# Shaping a nanobody against a PTS sugar transporter

The surface this nanobody covers spans a short strand, neighbouring helices and loops, and the C-terminal tail of the target, a PTS sugar transporter sequence from Cutibacterium granulosum, possibly a single domain. All structures and binding outcomes here are computed, and none has been tested experimentally.

Target: MTRPEQVLAAIGGMDNVISIEPCVTRLRCQLREPDQVDRAALRDLGVHGVTVQGDSVQIIVGPDADLLASDIDDLWGGQ

Starting nanobody: EVQLQASGGGLVQAGGSLRLSCAASRSISSFKGMGWYRQAPGKQRELVASIKNDGKINYPDSVKGRFAISRDNAENTVYLQMNSLKPEDTAVYYCNTLESNRRNFWGQGTQVTVSS

Computed backbone of the complex, before any changes:
């Protein structure tokens, strides 16, 4: 699996995502069920931090956050 | 804010057909695509059809050849034609879209029940 596929799986898959917005080094996610976030999987992928506040989840992914968000968008609707 | 209204579900005998409709509250030409998912009790929600802005259509093997997605931009509506229905197609069907601002919108589900 590619890194975008692995990050998407770690936040519960596309059906769990309300939105993902990149901001500098972070992915700012709104999720249906934030309890589905797999922090251990994200840590294994090398993310620098995860913050959960209600439905809002922020993931510090590094300087390629814009590219990662775009690659995750491309996974919508299957291949 | 996008509102999606799915309709057309019901009870049908195996081998029968249904057509689902998903009406959007704004022009569907502005979306990156529209799709249909289904969820049976105790199962994960799974994709059954998608149509992207560029016209690319995707089906999983479980429904390919039996289901057809189409869109009508003038009516802001996406359809799912379901033919040769099987009991394993029984599920709640949801329509969904990805807007250009990376927002996923989900409609209310419509129940499809296929009896043998």
């Amino acid at each position: 699996m590619t890194r975008p596929e692995q990050v998407l799986a770690a936040i519960g898959g596309m059906d769990n995502v309300i939105s993902i917005e990149p901001c500098v080094t972070r992915l700012r996610c709104q999720l249906r069920e934030p309890d589905q976030v797999d922090r251990a999987a994200l840590r294994d992928l090398g993310v620098h931090g995860v913050t959960v506040q209600g439905d809002s989840v922020q993931i510090i992914v590094g300087p390629d956050a814009d590219l990662l968000a775009s690659d995750i968008d491309d996974l919508w609707g299957g291949q | 804010e996008v509102q999606l209204q799915a309709s057309g579900g019901g009870l049908v005998q195996a081998g029968g057909s249904l057509r689902l409709s998903c009406a959007a509250s704004r022009s569907i030409s502005s979306f990156k695509g529209m799709g249909w998912y289904r969820q049976a009790p105790g199962k994960q929600r799974e994709l059954v059809a998608s149509i992207k802005n560029d016209g690319k259509i995707n089906y999983p093997d479980s429904v390919k050849g039996r289901f057809a997605i189409s869109r009508d931009n003038a009516e802001n509506t996406v359809y799912l034609q379901m033919n040769s229905l099987k009991p394993e197609d029984t599920a709640v069907y949801y329509c969904n879209t990805l807007e250009s601002n990376r927002r996923n919108f989900w409609g209310q589900g419509t129940q499809v029940t296929v009896s043998s």

Numbering is sequential along each chain. Residues belong to the nanobody unless marked as the target's. Each variant is compared with the parent sequence, the best design so far.

## 1. Met34Ile + Glu99Asp + Asn104Tyr

Problem: Met34 (CDR1) grazes target Trp76, and Glu99 (CDR3) has no steady contact. Asn104 (CDR3) hydrogen-bonds to target Val17, Ile18 and Trp76. What is expected from substituting all three?

Solution: Predicted binding improves greatly, and this becomes the parent sequence. Tyr104 keeps the backbone hydrogen bond to target Ile18 and packs against target Met14, Val17 and Trp76, while Ile34 and Asp99 add no contacts. An aromatic ring plausibly suits this hydrophobic patch, but no substitution can be credited alone.

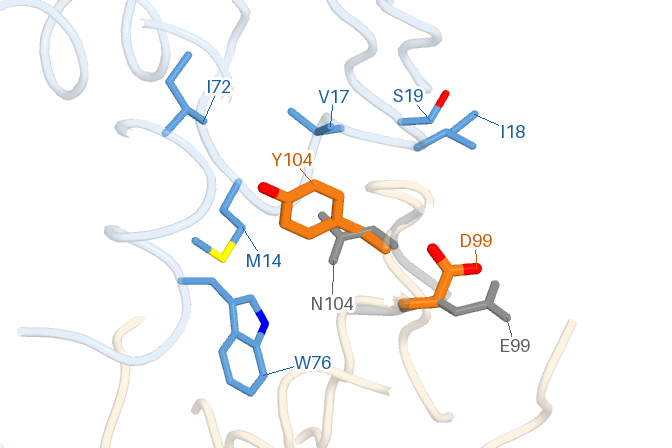
Asn104Tyr and Glu99Asp with target Met14, Val17, Ile18 and Trp76, showing old side chains in gray, new ones in orange and target residues in blue. Dashes in these pictures mark polar contacts in a single prediction; the text goes by what most predictions agree on, which may be fewer bonds.

## 2. Asn58Gly

Problem: Asn58 (CDR2) hydrogen-bonds to the backbone of target Gly77 and lies against target Gly78. Does glycine reduce predicted binding?

Solution: Yes, sharply, and no reliable pose emerges. The amide probably helps secure the target's tail.

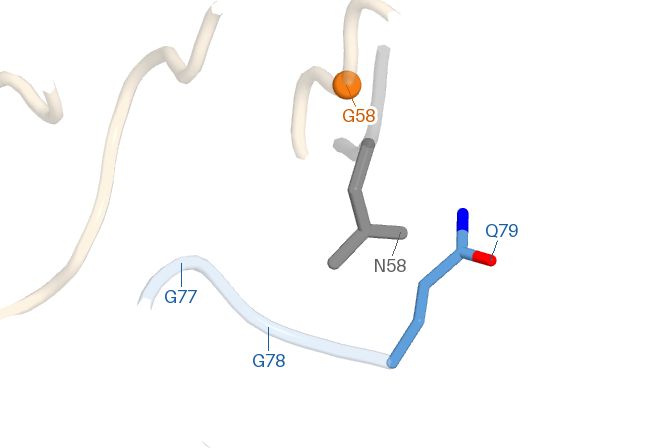
Asn58Gly with target Gly77, Gly78 and Gln79.

## 3. Asn53Ser

Problem: Asn53 (CDR2) makes no lasting target contact. Does serine hurt or help?

Solution: It helps predicted binding and is carried forward. Ser53 has no steady contact either, so the contacts leave the gain unexplained.

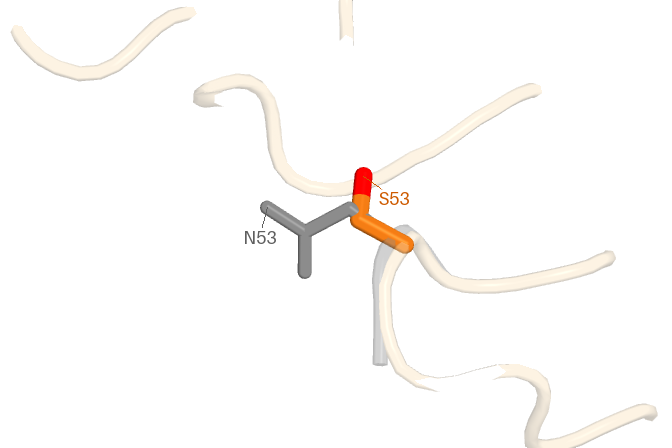
Asn53Ser, with no target residue close enough to draw.

## 4. Phe31Leu

Problem: Phe31 (CDR1) has no steady target contact. True or false: leucine would outperform the parent sequence.

Solution: True in the prediction, and Leu31 is kept. It forms no steady contact, and Lys32 stops packing against target Asp73. Any benefit may be indirect, through loop shape.

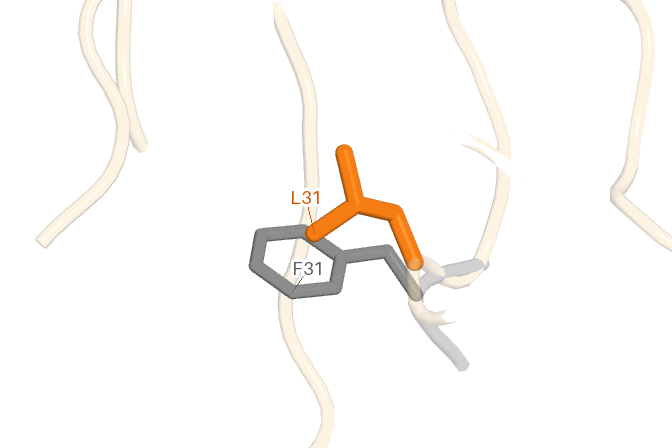
Phe31Leu, with no target residue in drawing range.

## 5. Asn58Gly

Problem: In the updated parent sequence, Asn58 still hydrogen-bonds to target Gly77. True or false: glycine now changes binding very little.

Solution: False; predicted binding again deteriorates greatly, without a dependable pose. The substitutions at 31 and 53 apparently cannot compensate for the missing amide.

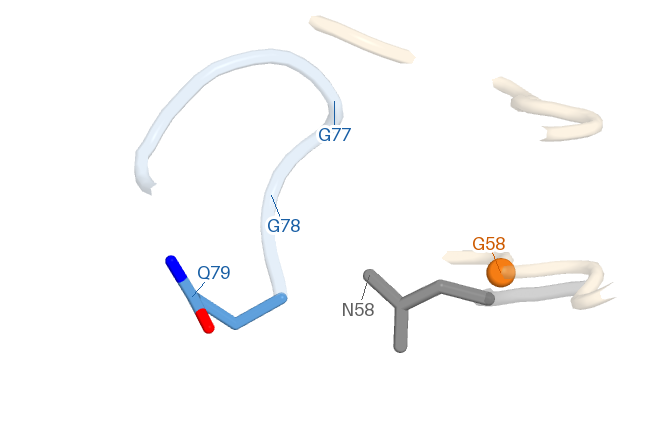
Asn58Gly beside target Gly77, Gly78 and Gln79.

## 6. Arg102Leu

Problem: Arg102 (CDR3) forms a salt bridge with target Asp73, packs against target Ile20, Pro22 and Ala69, and pairs backbones with that isoleucine. How should leucine fare?

Solution: Binding is likely much impaired, and the model cannot place the nanobody confidently. Leucine is hydrophobic but probably lacks the charge and reach this site needs.

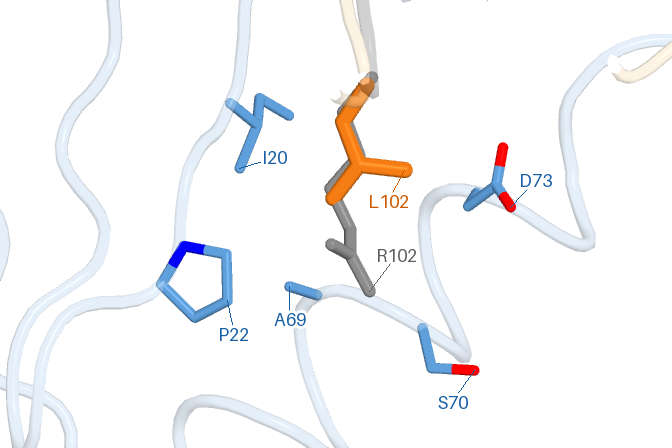
Arg102Leu with target Ile20, Pro22, Ala69 and Asp73.

## 7. Gly35Val

Problem: Gly35 (CDR1) only brushes target Trp76. Does valine reduce predicted binding?

Solution: Yes, greatly. Val35 packs against target Trp76 and Gly77, and hydrogen bonds appear elsewhere, but Lys32 loses a salt bridge to target Asp74. The added bulk may shift the tail, so more contact need not mean a better fit.

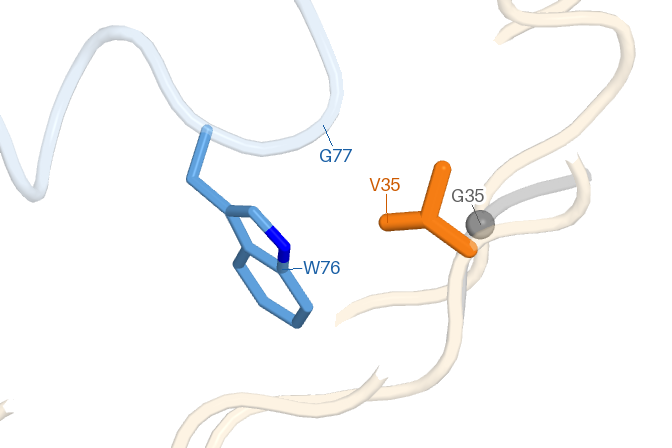
Gly35Val with target Trp76 and Gly77.

## 8. Gly33Asp

Problem: Gly33 (CDR1) lightly touches target Trp76. Does aspartate hurt or help?

Solution: It hurts predicted binding badly, leaving no trustworthy pose. There may be no room for a side chain beside the tryptophan.

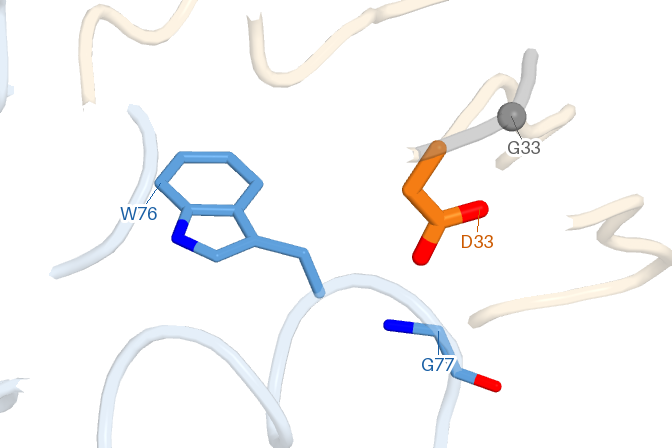
Gly33Asp with target Trp76 and Gly77.

## 9. Asn96Arg

Problem: Asn96, at the base of CDR3, hydrogen-bonds to target Trp76. True or false: arginine would outperform it.

Solution: False; it is predicted to underperform by far, with no settled pose. A long, charged side chain probably cannot fit where the compact amide does.

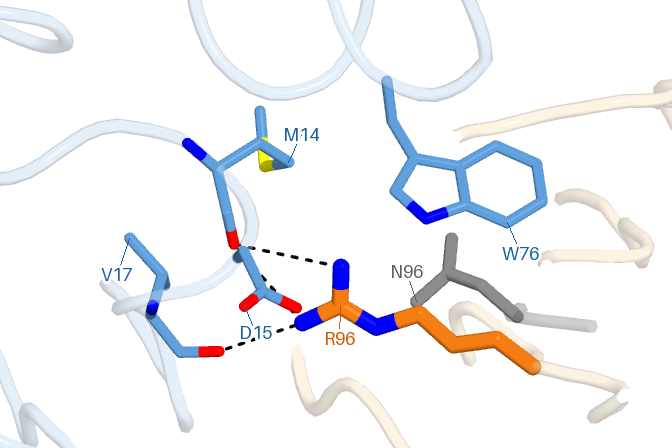
Asn96Arg with target Met14, Asp15, Val17 and Trp76.

## 10. Gly35Leu

Problem: Gly35 sits at the edge of target Trp76. True or false: leucine changes binding very little.

Solution: False; predicted binding falls steeply, and the pose is uncertain. Together with valine, this suggests the target's tail needs the space glycine leaves.

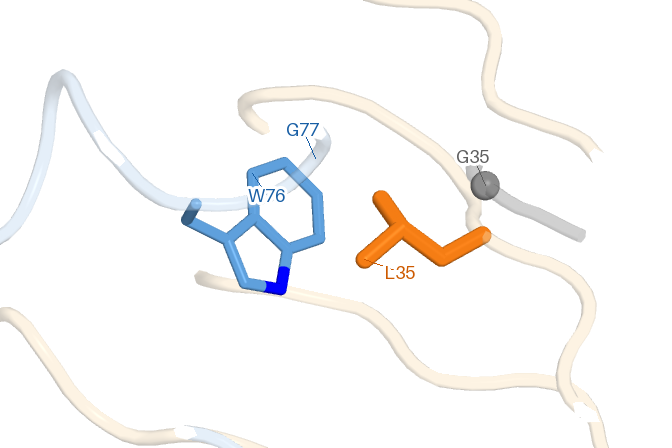
Gly35Leu with target Trp76 and Gly77.

## 11. Ile34Val

Problem: Ile34 grazes target Trp76. What is expected from valine?

Solution: Binding is likely impaired, although Val34 keeps the same faint contact. This position usually faces a nanobody's core, so a smaller residue may support CDR1 less well.

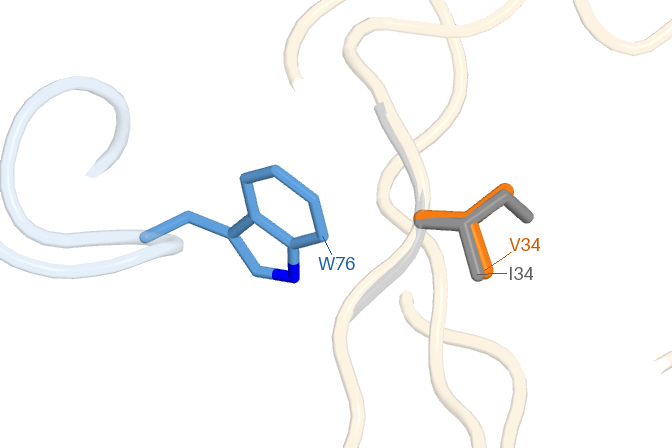
Ile34Val with target Trp76.

## 12. Lys32Gly

Problem: Lys32 (CDR1) forms a salt bridge with target Asp74 and rests against target Trp76. Does glycine reduce predicted binding?

Solution: Yes, by a lot. Gly32 hardly reaches the tryptophan, and a new hydrogen bond from Tyr37 to target Gly77 does not compensate. Lysine probably contributes both its charge and its hydrocarbon stem.

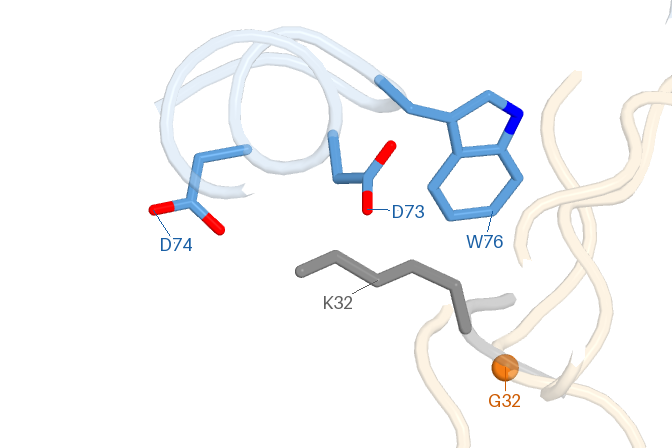
Lys32Gly with target Asp73, Asp74 and Trp76.

## 13. Gly33Met + Ile34Lys + Thr97Phe

Problem: Gly33, Ile34 and Thr97 (CDR3) each skim target Trp76. Does substituting them together hurt or help?

Solution: It hurts predicted binding severely, and no convincing pose results. Crowding or a buried charge could be responsible, but the three effects cannot be separated.

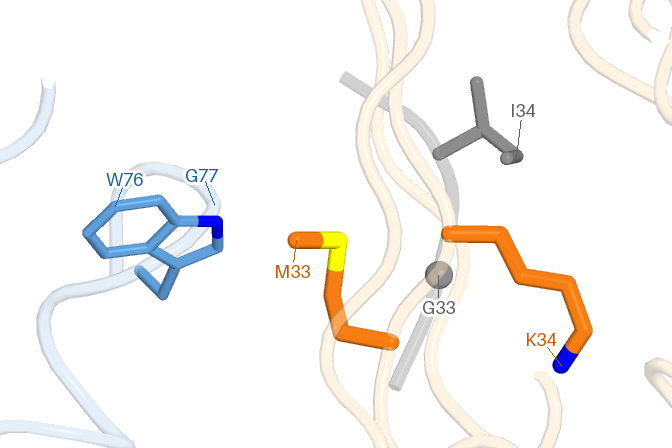
Gly33Met and Ile34Lys with target Trp76 and Gly77.

## 14. Ile51Phe

Problem: Ile51 (CDR2) has marginal contact with target Trp76. True or false: phenylalanine would outperform it.

Solution: False; it is expected to underperform. Phe51 has no steady target contact, and Arg102 loses its packing against target Ala69. The ring may disturb the nanobody's own packing.

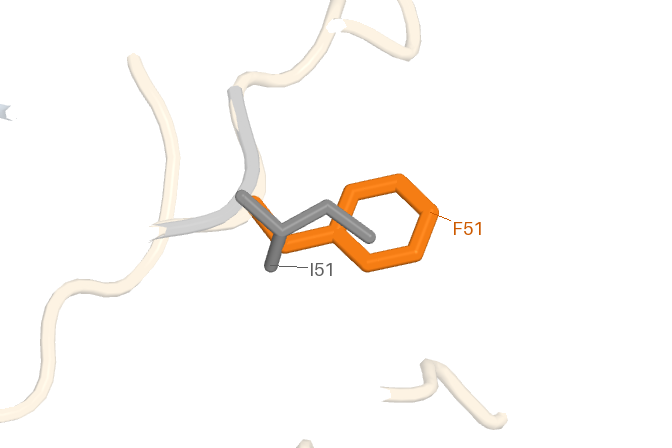
Ile51Phe, with no target residue near enough to show.

## 15. Lys56Leu

Problem: Lys56 (CDR2) brushes target Gln79. True or false: leucine changes binding very little.

Solution: True; predicted binding is about the same, and the parent sequence stays. Leu56 loses the faint contact, which presumably contributes little.

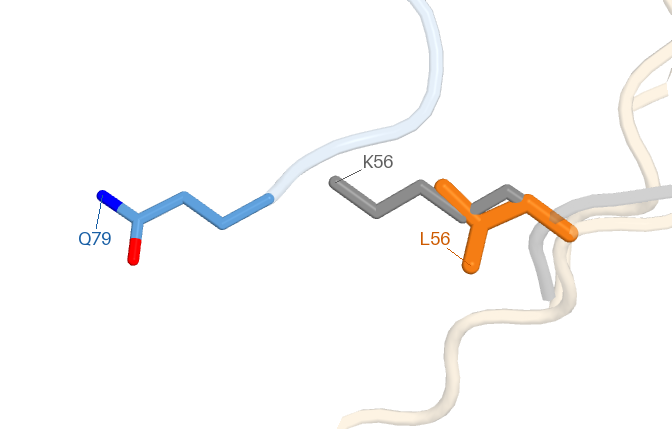
Lys56Leu with target Gln79.

## 16. Asn58Tyr

Problem: Asn58 hydrogen-bonds to the backbone of target Gly77. How should tyrosine fare?

Solution: Binding is likely much impaired. Tyr58 packs against target Gly78 and Gln79 but loses the hydrogen bond, and Lys52 no longer packs against target Trp76. With glycine also unfavorable, the well-placed amide seems to matter more than bulk.

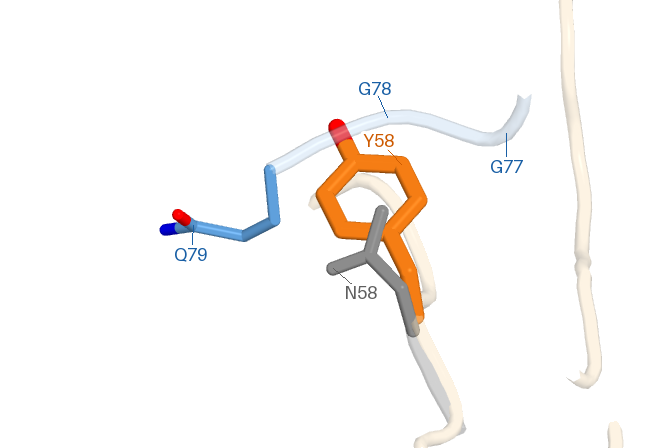
Asn58Tyr with target Gly77, Gly78 and Gln79.

## 17. Gly33Pro

Problem: Gly33 borders target Trp76. Does proline reduce predicted binding?

Solution: Yes, drastically, with no reliable pose. Its ring adds bulk and restricts the backbone, either of which could spoil the fit.

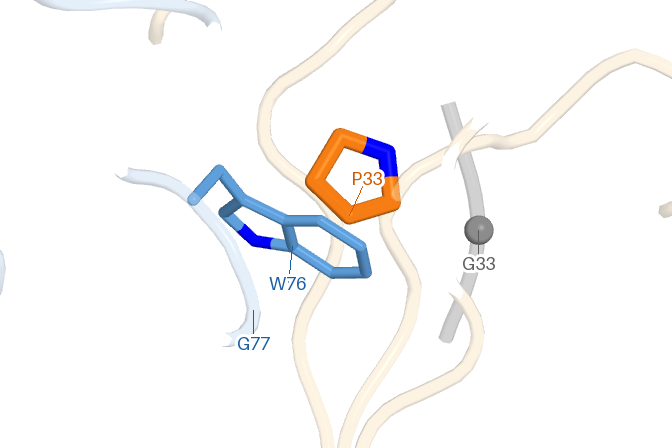
Gly33Pro laid onto the parent sequence's pose, with target Trp76 and Gly77.

## 18. Gly33Ser

Problem: Gly33 just meets target Trp76. Does serine hurt or help?

Solution: It hurts predicted binding greatly, and the pose is again unresolved. Even a small side chain is disfavored, suggesting that glycine's size or backbone freedom is needed.

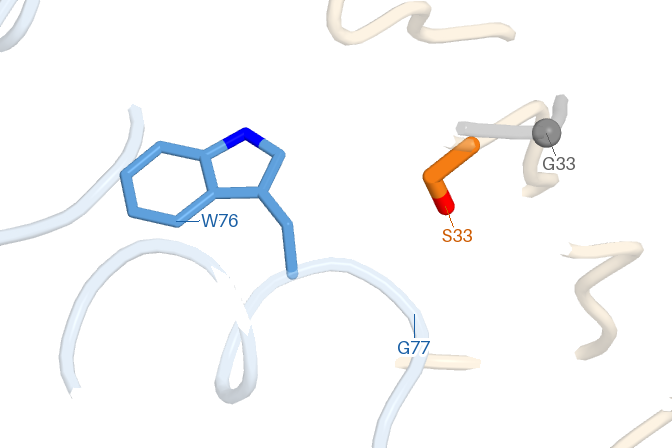
Gly33Ser with target Trp76 and Gly77.

## 19. Arg102Tyr

Problem: Arg102 lies across target Ile20, Pro22 and Ala69 and pairs its charge with target Asp73. True or false: tyrosine would outperform it.

Solution: False; it is predicted to underperform badly. Tyr102 keeps the packing and backbone hydrogen bond and also reaches target Glu21. However, its salt bridge is gone, as is the one from Lys32 to target Asp74. Taken with leucine, this points to a need for positive charge.

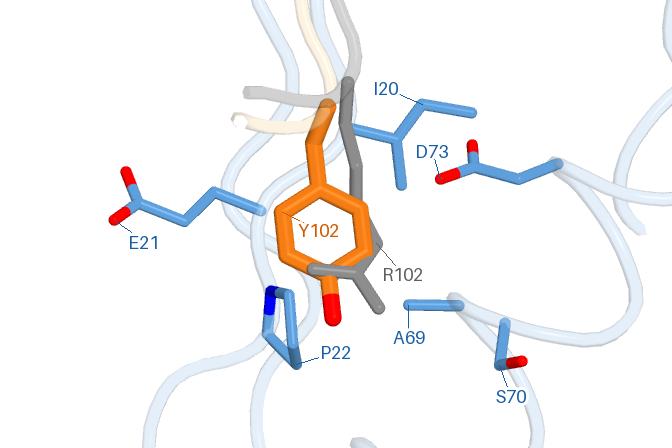
Arg102Tyr with target Ile20, Glu21, Pro22, Ala69 and Asp73.

## What this target wants

The best design is variant 4, carrying Phe31Leu + Met34Ile + Asn53Ser + Glu99Asp + Asn104Tyr. It has a confidently modelled interface and is predicted to bind far better than the starting nanobody.

Final nanobody: EVQLQASGGGLVQAGGSLRLSCAASRSISSLKGIGWYRQAPGKQRELVASIKSDGKINYPDSVKGRFAISRDNAENTVYLQMNSLKPEDTAVYYCNTLDSNRRYFWGQGTQVTVSS

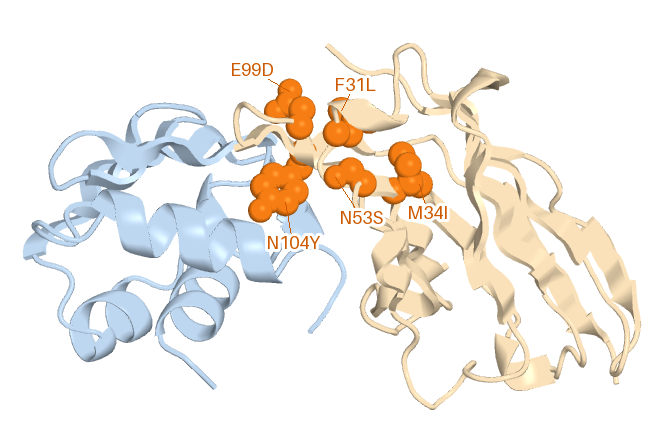
The final complex, with the target pale blue, the nanobody pale orange and the substituted side chains as orange spheres.

The predictions favor a close fit around target Trp76. Lys32, Lys52, Leu98 and Tyr104 pack against it, Asn96 supplies a hydrogen bond, and glycines at 33 and 35 appear to leave it room. Ser50 and Asn58 hold the backbone of target Gly77 with small polar side chains.

They also favor long, positive side chains at 102 and 32, facing target Asp73 and Asp74. CDR3 pairs its backbone with target Ile18 and Ile20, while aromatic Tyr37, Tyr104 and Trp106 cover target Met14, though their individual contributions are not isolated. Leu31 and Ser53 are preferred without steady contact, and position 56 tolerates leucine.

The predictions argue against adding side chains at 33 or 35, removing the charge at 32 or 102, replacing the amides at 58 or 96, shrinking Ile34 or enlarging Ile51. Extra packing is not favored when it costs a salt bridge or a well-placed hydrogen bond.